# Swapping side chains on a minibinder for a MarR-type protein

The target is an HTH marR-type domain-containing protein from Bacteroidota.

Target sequence: MGELRRTEKKKKSVDLSIKATWLAISKMYNLLGADYEISHSIGFVLLNIDPVEGTPATKIAPLMGMEARSLTRMLKNFEEKGLIERVADKTDKRKVIIRLTDYGQMKREMSKQTVKVFQRRVEEKITPEELSTFFNVMDSINEVIKDPKGQMFDEIRDQLKSFGITEENVNKK

Starting minibinder sequence: QTLAEALAFSEKLVEAVLNGDDKELDKLMKGASPEQEDIYINFEMIKDNNKDAEDPEDIIEEFKQYVIMMFQ

In silico complex, binder last:
């Protein structure tokens, strides 16, 4: 038997719960990183750079959800902070490889250890079985989002029509 | 950095990026703190994920909510 819907007030949803927890995680990492001159976003980028071989700039952009111009500016800022260096690929000089400096390596390691401690504390609260279920739930949600047959998008459009909402009238000011 | 300082920085950042004022953006980001860099990265991510938005005010509002959440 499914749970009955509550009133609109205090109703939980998948998207609100994920957003709230993600923002709380981000805030936690920013607070922890303040004394180490690093942030959640900076740490995330550094963790996605291979510490030995570096990483092509073109592989970093999709991880950040950034267009090339935005990425180029972010990487320029990182280089100016001494976190990275940009190196031309030896086989294709038009390709840029992002490598960590010694300073960037230390920031990456700090970020890595912070994530490890957080993960360990989570694992003290929940079992491996619960974590496995959680990851399966996340995969299922991502599958719904992909909507490979377009069925959810079609249902959304039909539902909106039933409330008299069309693309034309909702965009009127 | 206080919420007020973060919001003031964010307003200048939004104006520079949306107007394509690369010179002002370079000036803002020179010597930027990790917190200011985080604000910038998140604005670019929100903007680029919403590039098809018809009203740039929706992007600005989502970004303001992020800044408030992080610095309150």
């Amino acid at each position: 038997m499914g749970e009955l819907r509550r009133t609109e007030k205090k109703k939980k949803s998948v998207d609100l719960s994920i957003k709230a927890t993600w923002l709380a995680i981000s805030k936690m990492y920013n607070l922890l990183g303040a004394d180490y001159e690093i942030s959640h976003s900076i740490g995330f980028v550094l963790l996605n750079i291979d510490p030995v071989e570096g990483t092509p700039a073109t592989k970093i952009a999709p991880l950040m959800g950034m267009e090339a111009r935005s990425l180029t500016r972010m990487l320029k800022n990182f280089e100016e902070k001494g976190l990275i260096e940009r190196v031309a690929d030896k086989t294709d000089k038009r390709k840029v490889i992002i490598r960590l400096t010694d300073y960037g390596q230390m920031k990456r390691e700090m970020s890595k250890q912070t994530v490890k401690v957080f993960q360990r504390r989570v694992e003290e609260k929940i079992t491996p079985e619960e974590l496995s279920t959680f990851f399966n739930v996340m995969d299922s949600i991502n599958e719904v989002i992909k909507d490979p047959k377009g069925q959810m998008f079609d249902e959304i459009r039909d539902q909106l029509k039933s409330f008299g909402i069309t693309e034309e009238n909702v965009n009127k000011k | 950095q206080t919420l007020a300082e973060a919001l003031a920085f964010s307003e200048k950042l939004v104006e520079a990026v949306l107007n394509g004022d690369d010179k002002e953006l370079d000036k803002l980001m020179k010597g930027a703190s990790p917190e200011q860099e985080d604000i910038y990265i998140n604005f670019e991510m929100i903007k680029d994920n919403n590039k098809d938005a018809e009203d740039p005010e929706d992007i600005i509002e989502e970004f303001k909510q992020y800044v408030i959440m992080m610095f309150q």

Every structure and outcome here is a computer prediction, and none has been confirmed by experiment.

## Candidate 1: p.Asp38Glu

Could p.Asp38Glu give the binder a tighter hold on the target?

Result: No, the predicted hold stays similar.

In the binder's third helix, Asp38 rests against target Ser39 and hydrogen bonds to target Ser41. Glutamate carries the same charge on a longer arm. It keeps those contacts, adds a hydrogen bond to target Ser39 and reaches target Asn30. However, binder Asn42 loses its bond to target Ser41, which may cancel the gain. The starting design remains the parent sequence, the best so far and the base for the next swap.

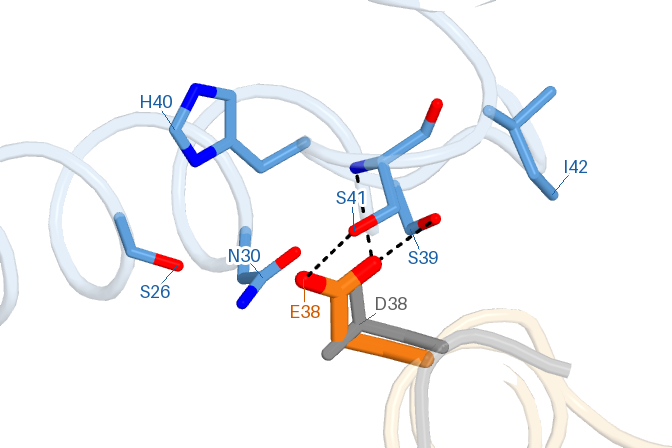
The p.Asp38Glu swap near target Asn30, Ser39 and Ser41, with the old side chain in gray, the new one in orange and target residues in blue. Only one of the repeated predictions is pictured each time, with dashes for its possible hydrogen bonds; only those that persist from model to model count as bonds in the text.

## Candidate 2: p.Ile41Met

Does p.Ile41Met leave the binder's affinity intact?

Result: No, predicted affinity drops.

Binder Ile41, also in helix 3, nestles against target Ser41, Met74 and Phe78. The methionine version cannot be placed reliably on the target, so there are no new contacts to compare. One possibility is that this largely greasy patch suits a compact, branched side chain better than a long, flexible one. Ile41 stays.

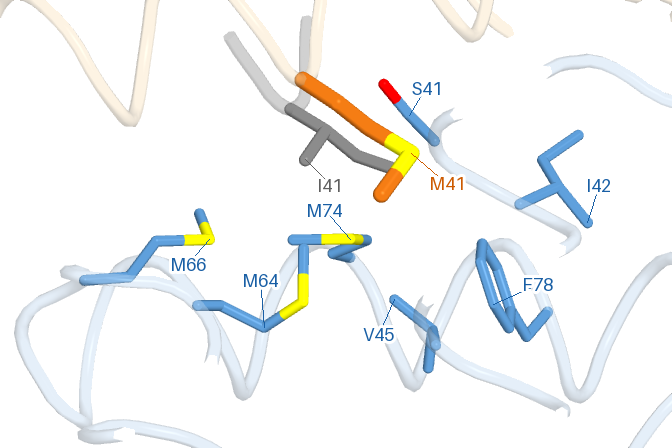
The p.Ile41Met swap among target residues including Ser41, Met74 and Phe78.

## Candidate 3: p.Pro34Ala/p.Glu37Met/p.Asp38Glu

If p.Pro34Ala/p.Glu37Met/p.Asp38Glu went into the binder, would the complex be more or less stable?

Result: More stable, according to the prediction.

All three swaps lie in helix 3. Ala34 touches target Glu37 and Ile38, just as proline does. Binder Met37 gives up glutamate's hydrogen bond to target Asn77 and its contacts with target Phe78 and Lys81, settling against target Ile42, Met74 and Asn77. Glu38 repeats its contacts from candidate 1.

Nearby, backbone hydrogen bonds appear from binder Met29 and Ala32 to target Asn77, and from binder Gly31 to target Glu80. In exchange, binder Asp26, Ile41 and Asn42 lose their links to target Lys76, Phe78 and Ser41, respectively. A nonpolar residue at 37 may help the neighboring binder loop settle, but no single swap can claim the gain. This candidate becomes the parent sequence.

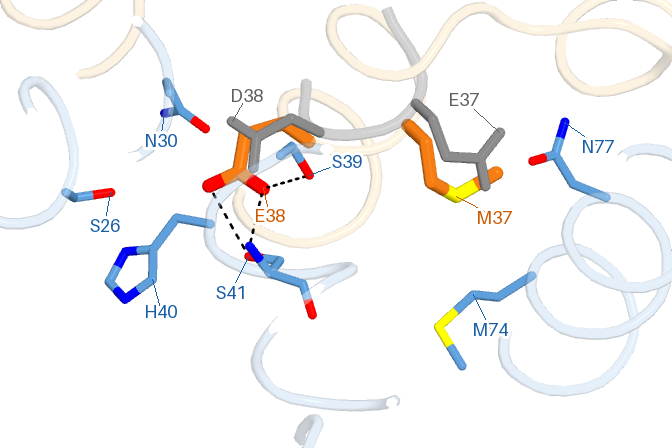
The p.Glu37Met and p.Asp38Glu swaps with target Asn30, Ser39, Ser41, Met74 and Asn77.

## Candidate 4: p.Asp48Asn

If p.Asp48Asn were made, would binding to the target suffer?

Result: No, binding is actually predicted to improve.

In the parent sequence, Asp48 of helix 3 simply leans on Gly65 in a target loop. Asparagine is about the same size, but its neutral amide can donate a hydrogen bond, and it bonds to that glycine's backbone. Shedding a negative charge may also help, since the same target loop carries Glu67. Asn48 is carried forward.

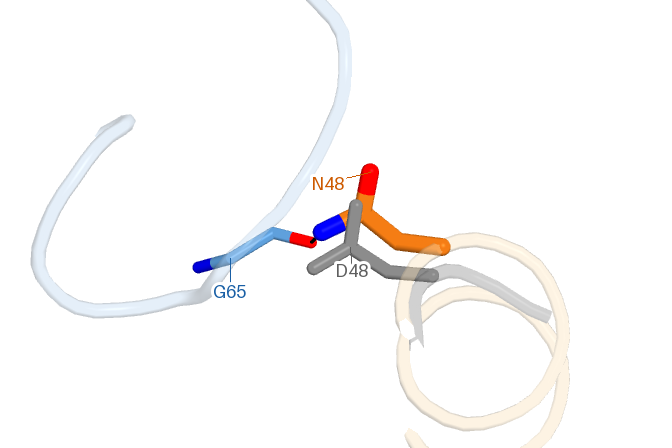
The p.Asp48Asn swap beside target Gly65.

## Candidate 5: p.Met70Trp

Would p.Met70Trp disrupt binding to the target?

Result: Yes, modelled binding is weakened.

Met70, in the binder's fourth helix, lies against target Ser26 and Lys27. Tryptophan leaves both and touches target Asn30 instead. Binder Met37 picks up contact with target Ile42, apparently too little to compensate. The bulky, rigid ring may be unable to follow the target helix as a flexible chain can. The parent sequence keeps Met70.

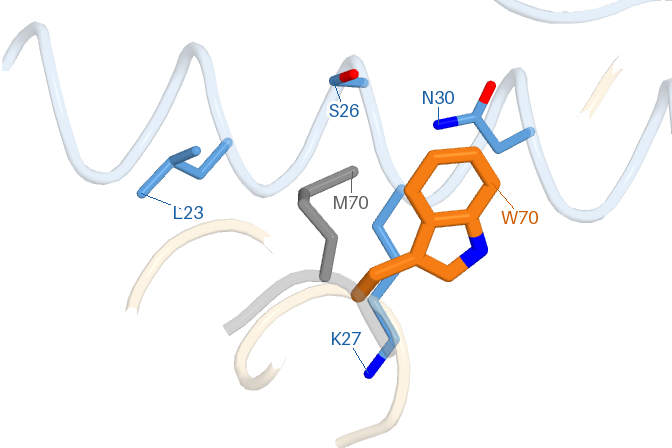
The p.Met70Trp swap with target Leu23, Ser26, Lys27 and Asn30.

## Candidate 6: p.Met29Phe/p.Met37Ser/p.Met45Val

After p.Met29Phe/p.Met37Ser/p.Met45Val, does the binder bind more or less avidly?

Result: Far less avidly, the prediction suggests.

In helix 2, Phe29 keeps methionine's contacts with target Arg73 and Asn77 and also reaches target Met74. In helix 3, Ser37 trades packing against target Met74 and Asn77 for hydrogen bonds to target Asn77 and Lys81. Val45, like the methionine it replaces, only grazes the region around target Met64.

Binder Gly31 and Ala32 lose their backbone bonds to target Glu80 and Asn77. Crowding at 29 or lost nonpolar bulk at 37 could be unseating that loop, though the effects cannot be separated. None of these swaps is kept.

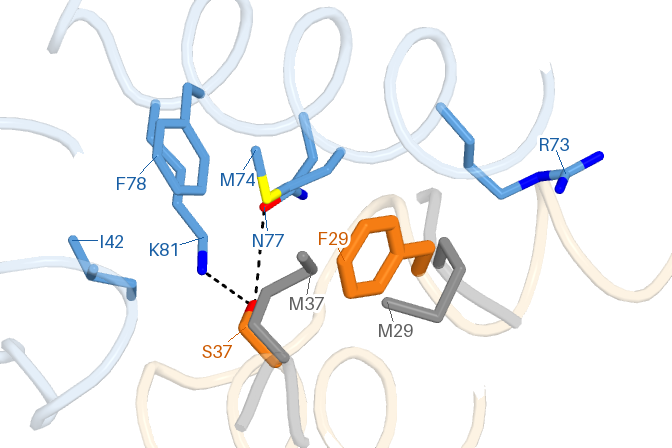
The p.Met29Phe and p.Met37Ser swaps near target Arg73, Met74, Asn77 and Lys81.

## Candidate 7: p.Met45Gln/p.Met69Tyr

Could p.Met45Gln/p.Met69Tyr tighten the binder's hold on the target?

Result: Yes, a tighter hold is predicted.

Both methionines make only glancing contact in the parent sequence. Gln45 in helix 3 now hydrogen bonds to the backbone of target Met64. Tyr69 in helix 4 lies against target Leu23 and Lys27 and makes a backbone hydrogen bond to that lysine, while binder Gln72 loses its own. Binder Met37 and Met70 also gain contact with target Ile42 and Leu23, respectively.

An amide suits exposed backbone, and an aromatic ring suits the hydrocarbon parts of leucine and lysine, so either swap or both could explain the gain. The pair joins the parent sequence.

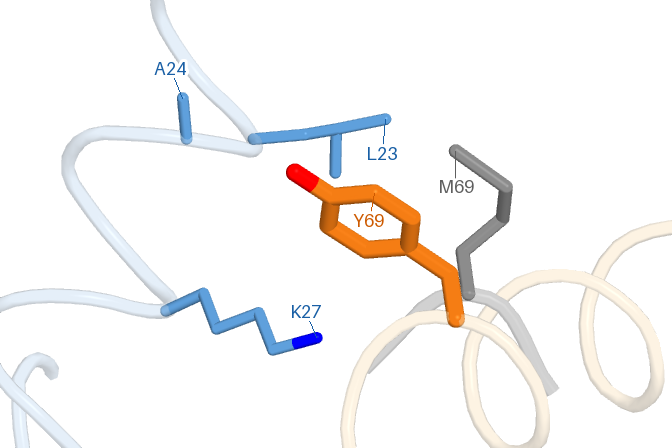
The p.Met69Tyr swap with target Leu23, Ala24 and Lys27.

## Candidate 8: p.Tyr40Leu/p.Asn48Leu/p.Met70Ser

Does p.Tyr40Leu/p.Asn48Leu/p.Met70Ser leave affinity intact?

Result: No, computed affinity drops sharply.

Binder Tyr40 in helix 3 sits against target Ser70 and Arg73 and hydrogen bonds to the arginine, whereas leucine merely brushes target Met66. Leu48 still touches target Gly65, but its side chain cannot hydrogen bond. In helix 4, shrinking Met70 to serine reduces a spread across target Leu23, Ser26 and Lys27 to a faint touch on the lysine. Each loss plausibly contributes, and the parent sequence stands.

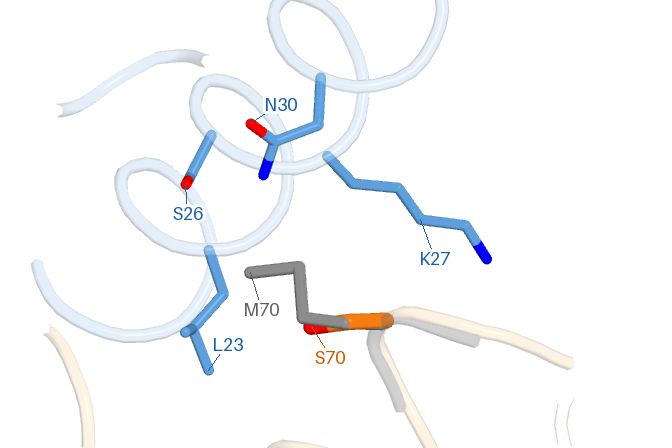
The p.Met70Ser swap with target Leu23, Ser26, Lys27 and Asn30.

## Candidate 9: p.Glu54Lys

With p.Glu54Lys in the binder, would the complex be more or less stable?

Result: About equally stable, as modelled.

Glu54 sits in a binder loop and scarcely reaches target Asn171, and lysine finds no lasting partner. Charge seems to matter little at this fringe of the interface. The swap is not kept.

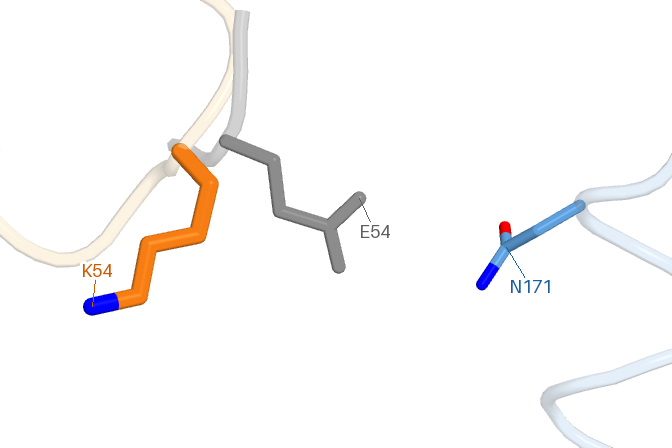
The p.Glu54Lys swap and target Asn171.

## Candidate 10: p.Met37Glu/p.Glu44Ile

If p.Met37Glu/p.Glu44Ile were made, would binding suffer?

Result: Yes, binding is expected to suffer.

Both sites are in helix 3. Restoring glutamate at 37 brings a salt bridge to target Lys81, a hydrogen bond to target Asn77 and contact with target Phe78, but gives up target Met74. Ile44 stays against target Met66 and Ser70 without glutamate's hydrogen bond to the serine.

Elsewhere, binder Met29 loses its backbone bond to target Asn77. Binder Tyr40 exchanges its packing on target Ser70 and its bond to target Arg73 for a bond to that serine's backbone. The new salt bridge apparently cannot repay these losses, and the parent sequence is unchanged.

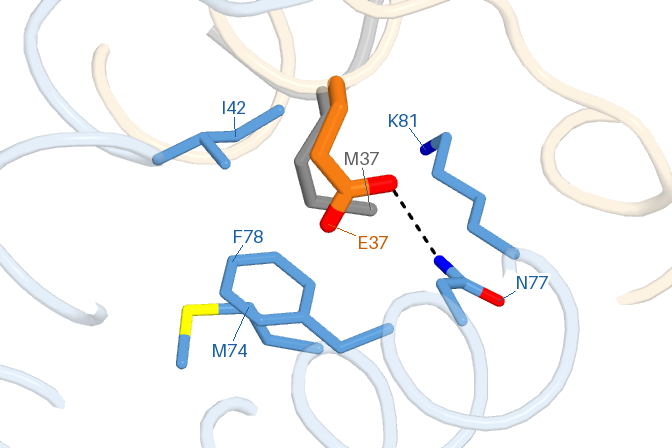
The p.Met37Glu swap with target Ile42, Met74, Asn77, Phe78 and Lys81.

## Candidate 11: p.Met29Thr/p.Gln65Glu

Would p.Met29Thr/p.Gln65Glu disrupt binding?

Result: No, it enhances predicted binding.

Thr29 in helix 2 does what methionine does, touching target Arg73 and making a backbone bond to target Asn77. Binder position 65, in helix 4, has no consistent target contact before or after, and binder Met37 slips away from target Ile42. These contacts do not explain the improvement. Both swaps enter the parent sequence.

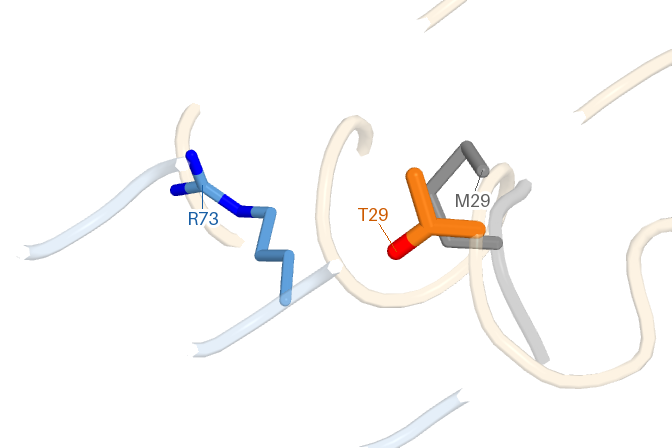
The p.Met29Thr swap beside target Arg73.

## Candidate 12: p.Met70Gln

After p.Met70Gln, does the binder bind more or less avidly?

Result: Apparently neither; predicted binding looks unchanged.

Met70 in helix 4 covers target Leu23, Ser26 and Lys27. Glutamine stays against the lysine and hydrogen bonds to target Asn30 and to the backbone of target Leu23 and Lys27. With a similar length and flexibility, it seems to make up for lost packing with polar contacts. Met70 is retained.

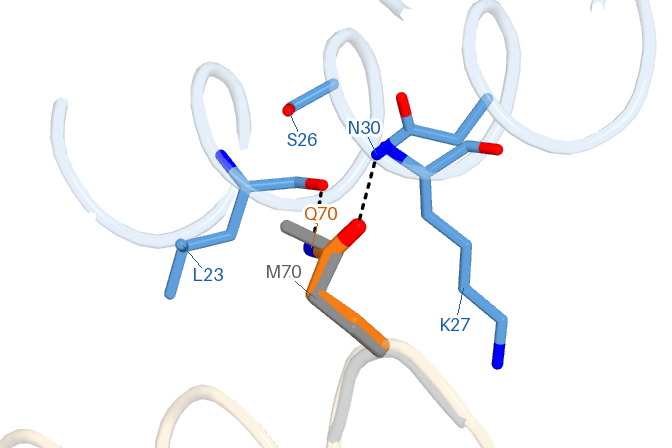
The p.Met70Gln swap with target Leu23, Ser26, Lys27 and Asn30.

## Candidate 13: p.Gln1Met/p.Glu61Ile/p.Met70Gln

Could p.Gln1Met/p.Glu61Ile/p.Met70Gln give the binder a tighter hold?

Result: No, the computed hold stays similar.

Position 1 at the binder's tip and position 61 in helix 4 have no persistent target contact with either side chain. Gln70 makes the same trade as in candidate 12, so the extra swaps appear to add little. The parent sequence stays as it is.

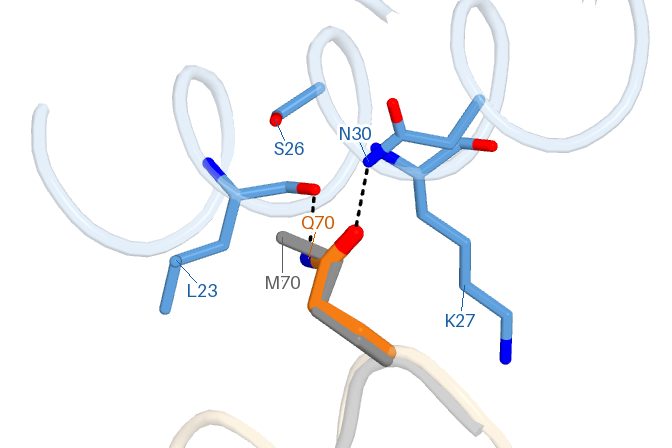
This candidate's p.Met70Gln swap near target Leu23, Ser26, Lys27 and Asn30.

## Candidate 14: p.Lys23Glu

Does p.Lys23Glu leave the binder's affinity intact?

Result: Yes, predicted affinity is intact.

Binder position 23 is in helix 2, close to Asp22 and Asp26, which pair with target Arg73. Yet neither lysine nor glutamate engages the target steadily from here, which probably explains why reversing the charge has so little effect. Lys23 stays.

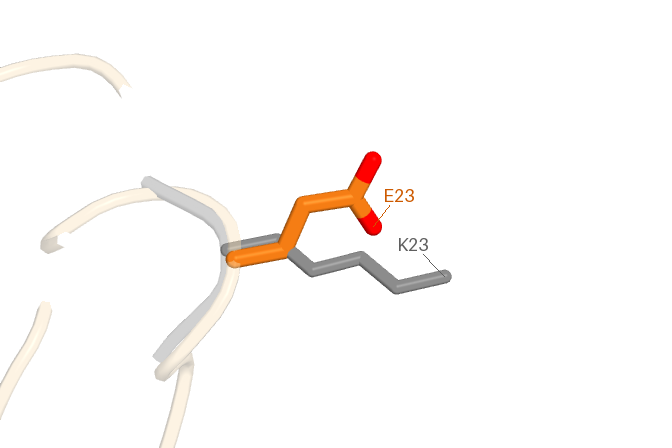
The p.Lys23Glu swap, with no target residue near enough to be drawn.

## Candidate 15: p.Asp26Gln/p.Ala34Leu/p.Tyr69Lys

If p.Asp26Gln/p.Ala34Leu/p.Tyr69Lys went into the binder, would the complex be more or less stable?

Result: Much less stable, by prediction.

No trustworthy bound arrangement emerges, so only the old contacts offer clues. Gln26 removes the helix 2 charge that pairs this position with target Arg73. Leu34 adds bulk where helix 3 meets target Glu37 and Ile38. Lys69 replaces the helix 4 ring lying against target Leu23 and Lys27 with a positive charge that may repel the target lysine. Any of these could be responsible, and none is kept.

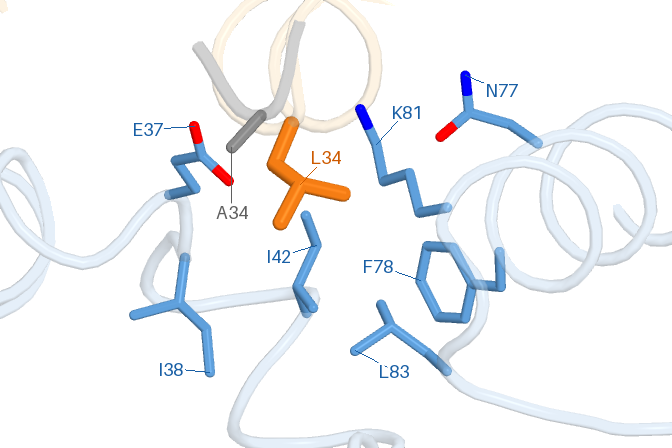
The p.Ala34Leu swap, laid onto the parent sequence's pose, near target Glu37, Ile38 and Lys81.

## The resulting design

The best design overall is candidate 11: QTLAEALAFSEKLVEAVLNGDDKELDKLTKGASAEQMEIYINFEQIKNNNKDAEDPEDIIEEFKEYVIYMFQ

It carries p.Met29Thr/p.Pro34Ala/p.Glu37Met/p.Asp38Glu/p.Met45Gln/p.Asp48Asn/p.Gln65Glu/p.Met69Tyr. Its interface is modelled with confidence, and it is predicted to bind far better than the starting design.

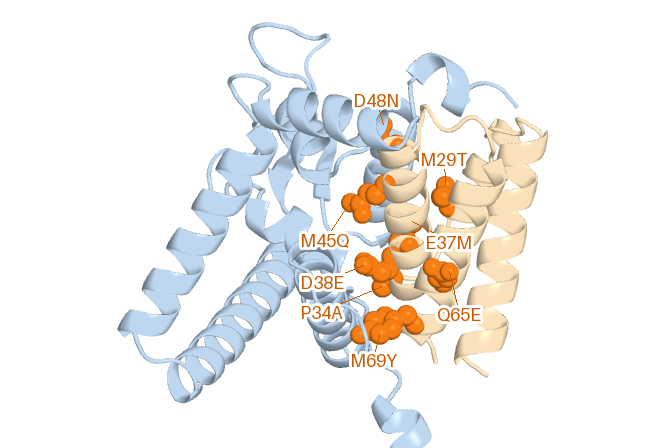
The whole final complex, with the target in pale blue, the binder in pale orange and side chains that differ from the start as orange spheres.

## What this target wants from a binder

The predictions favor a nonpolar center on binder helix 3, with Met37 and branched Ile41 against target Met74, and small Ala34 beside target Ile38. Around it, they favor side chains that can hydrogen bond: aspartate or glutamate at 38 for target Ser41, Glu44 for target Ser70, and neutral amides at 45 and 48 for the backbone of target Met64 and Gly65. Asn48 has the clearest support, as the only swap to improve predicted binding on its own.

On one flank, the favored design meets target Arg69 and Arg73 with acidic Asp22, and also surrounds that second arginine with Leu25, Asp26, Thr29 and aromatic Tyr40. The binder loop after helix 2 adds backbone bonds to target Asn77, Glu80 and Lys81. On the other flank, target Leu23 and Lys27 are best served by aromatic Tyr69 and a long, flexible residue at 70, either methionine or glutamine.

The predictions argue against methionine at binder position 41 and tryptophan at 70. With less certainty, because the swaps come in groups, they also disfavor serine or glutamate at 37, aliphatic replacements at 40, 44 and 48, serine at 70, extra bulk at 29 or 34, lysine at 69 and loss of the charge at 26. Swaps made only outside the main contact surface offer little predicted gain.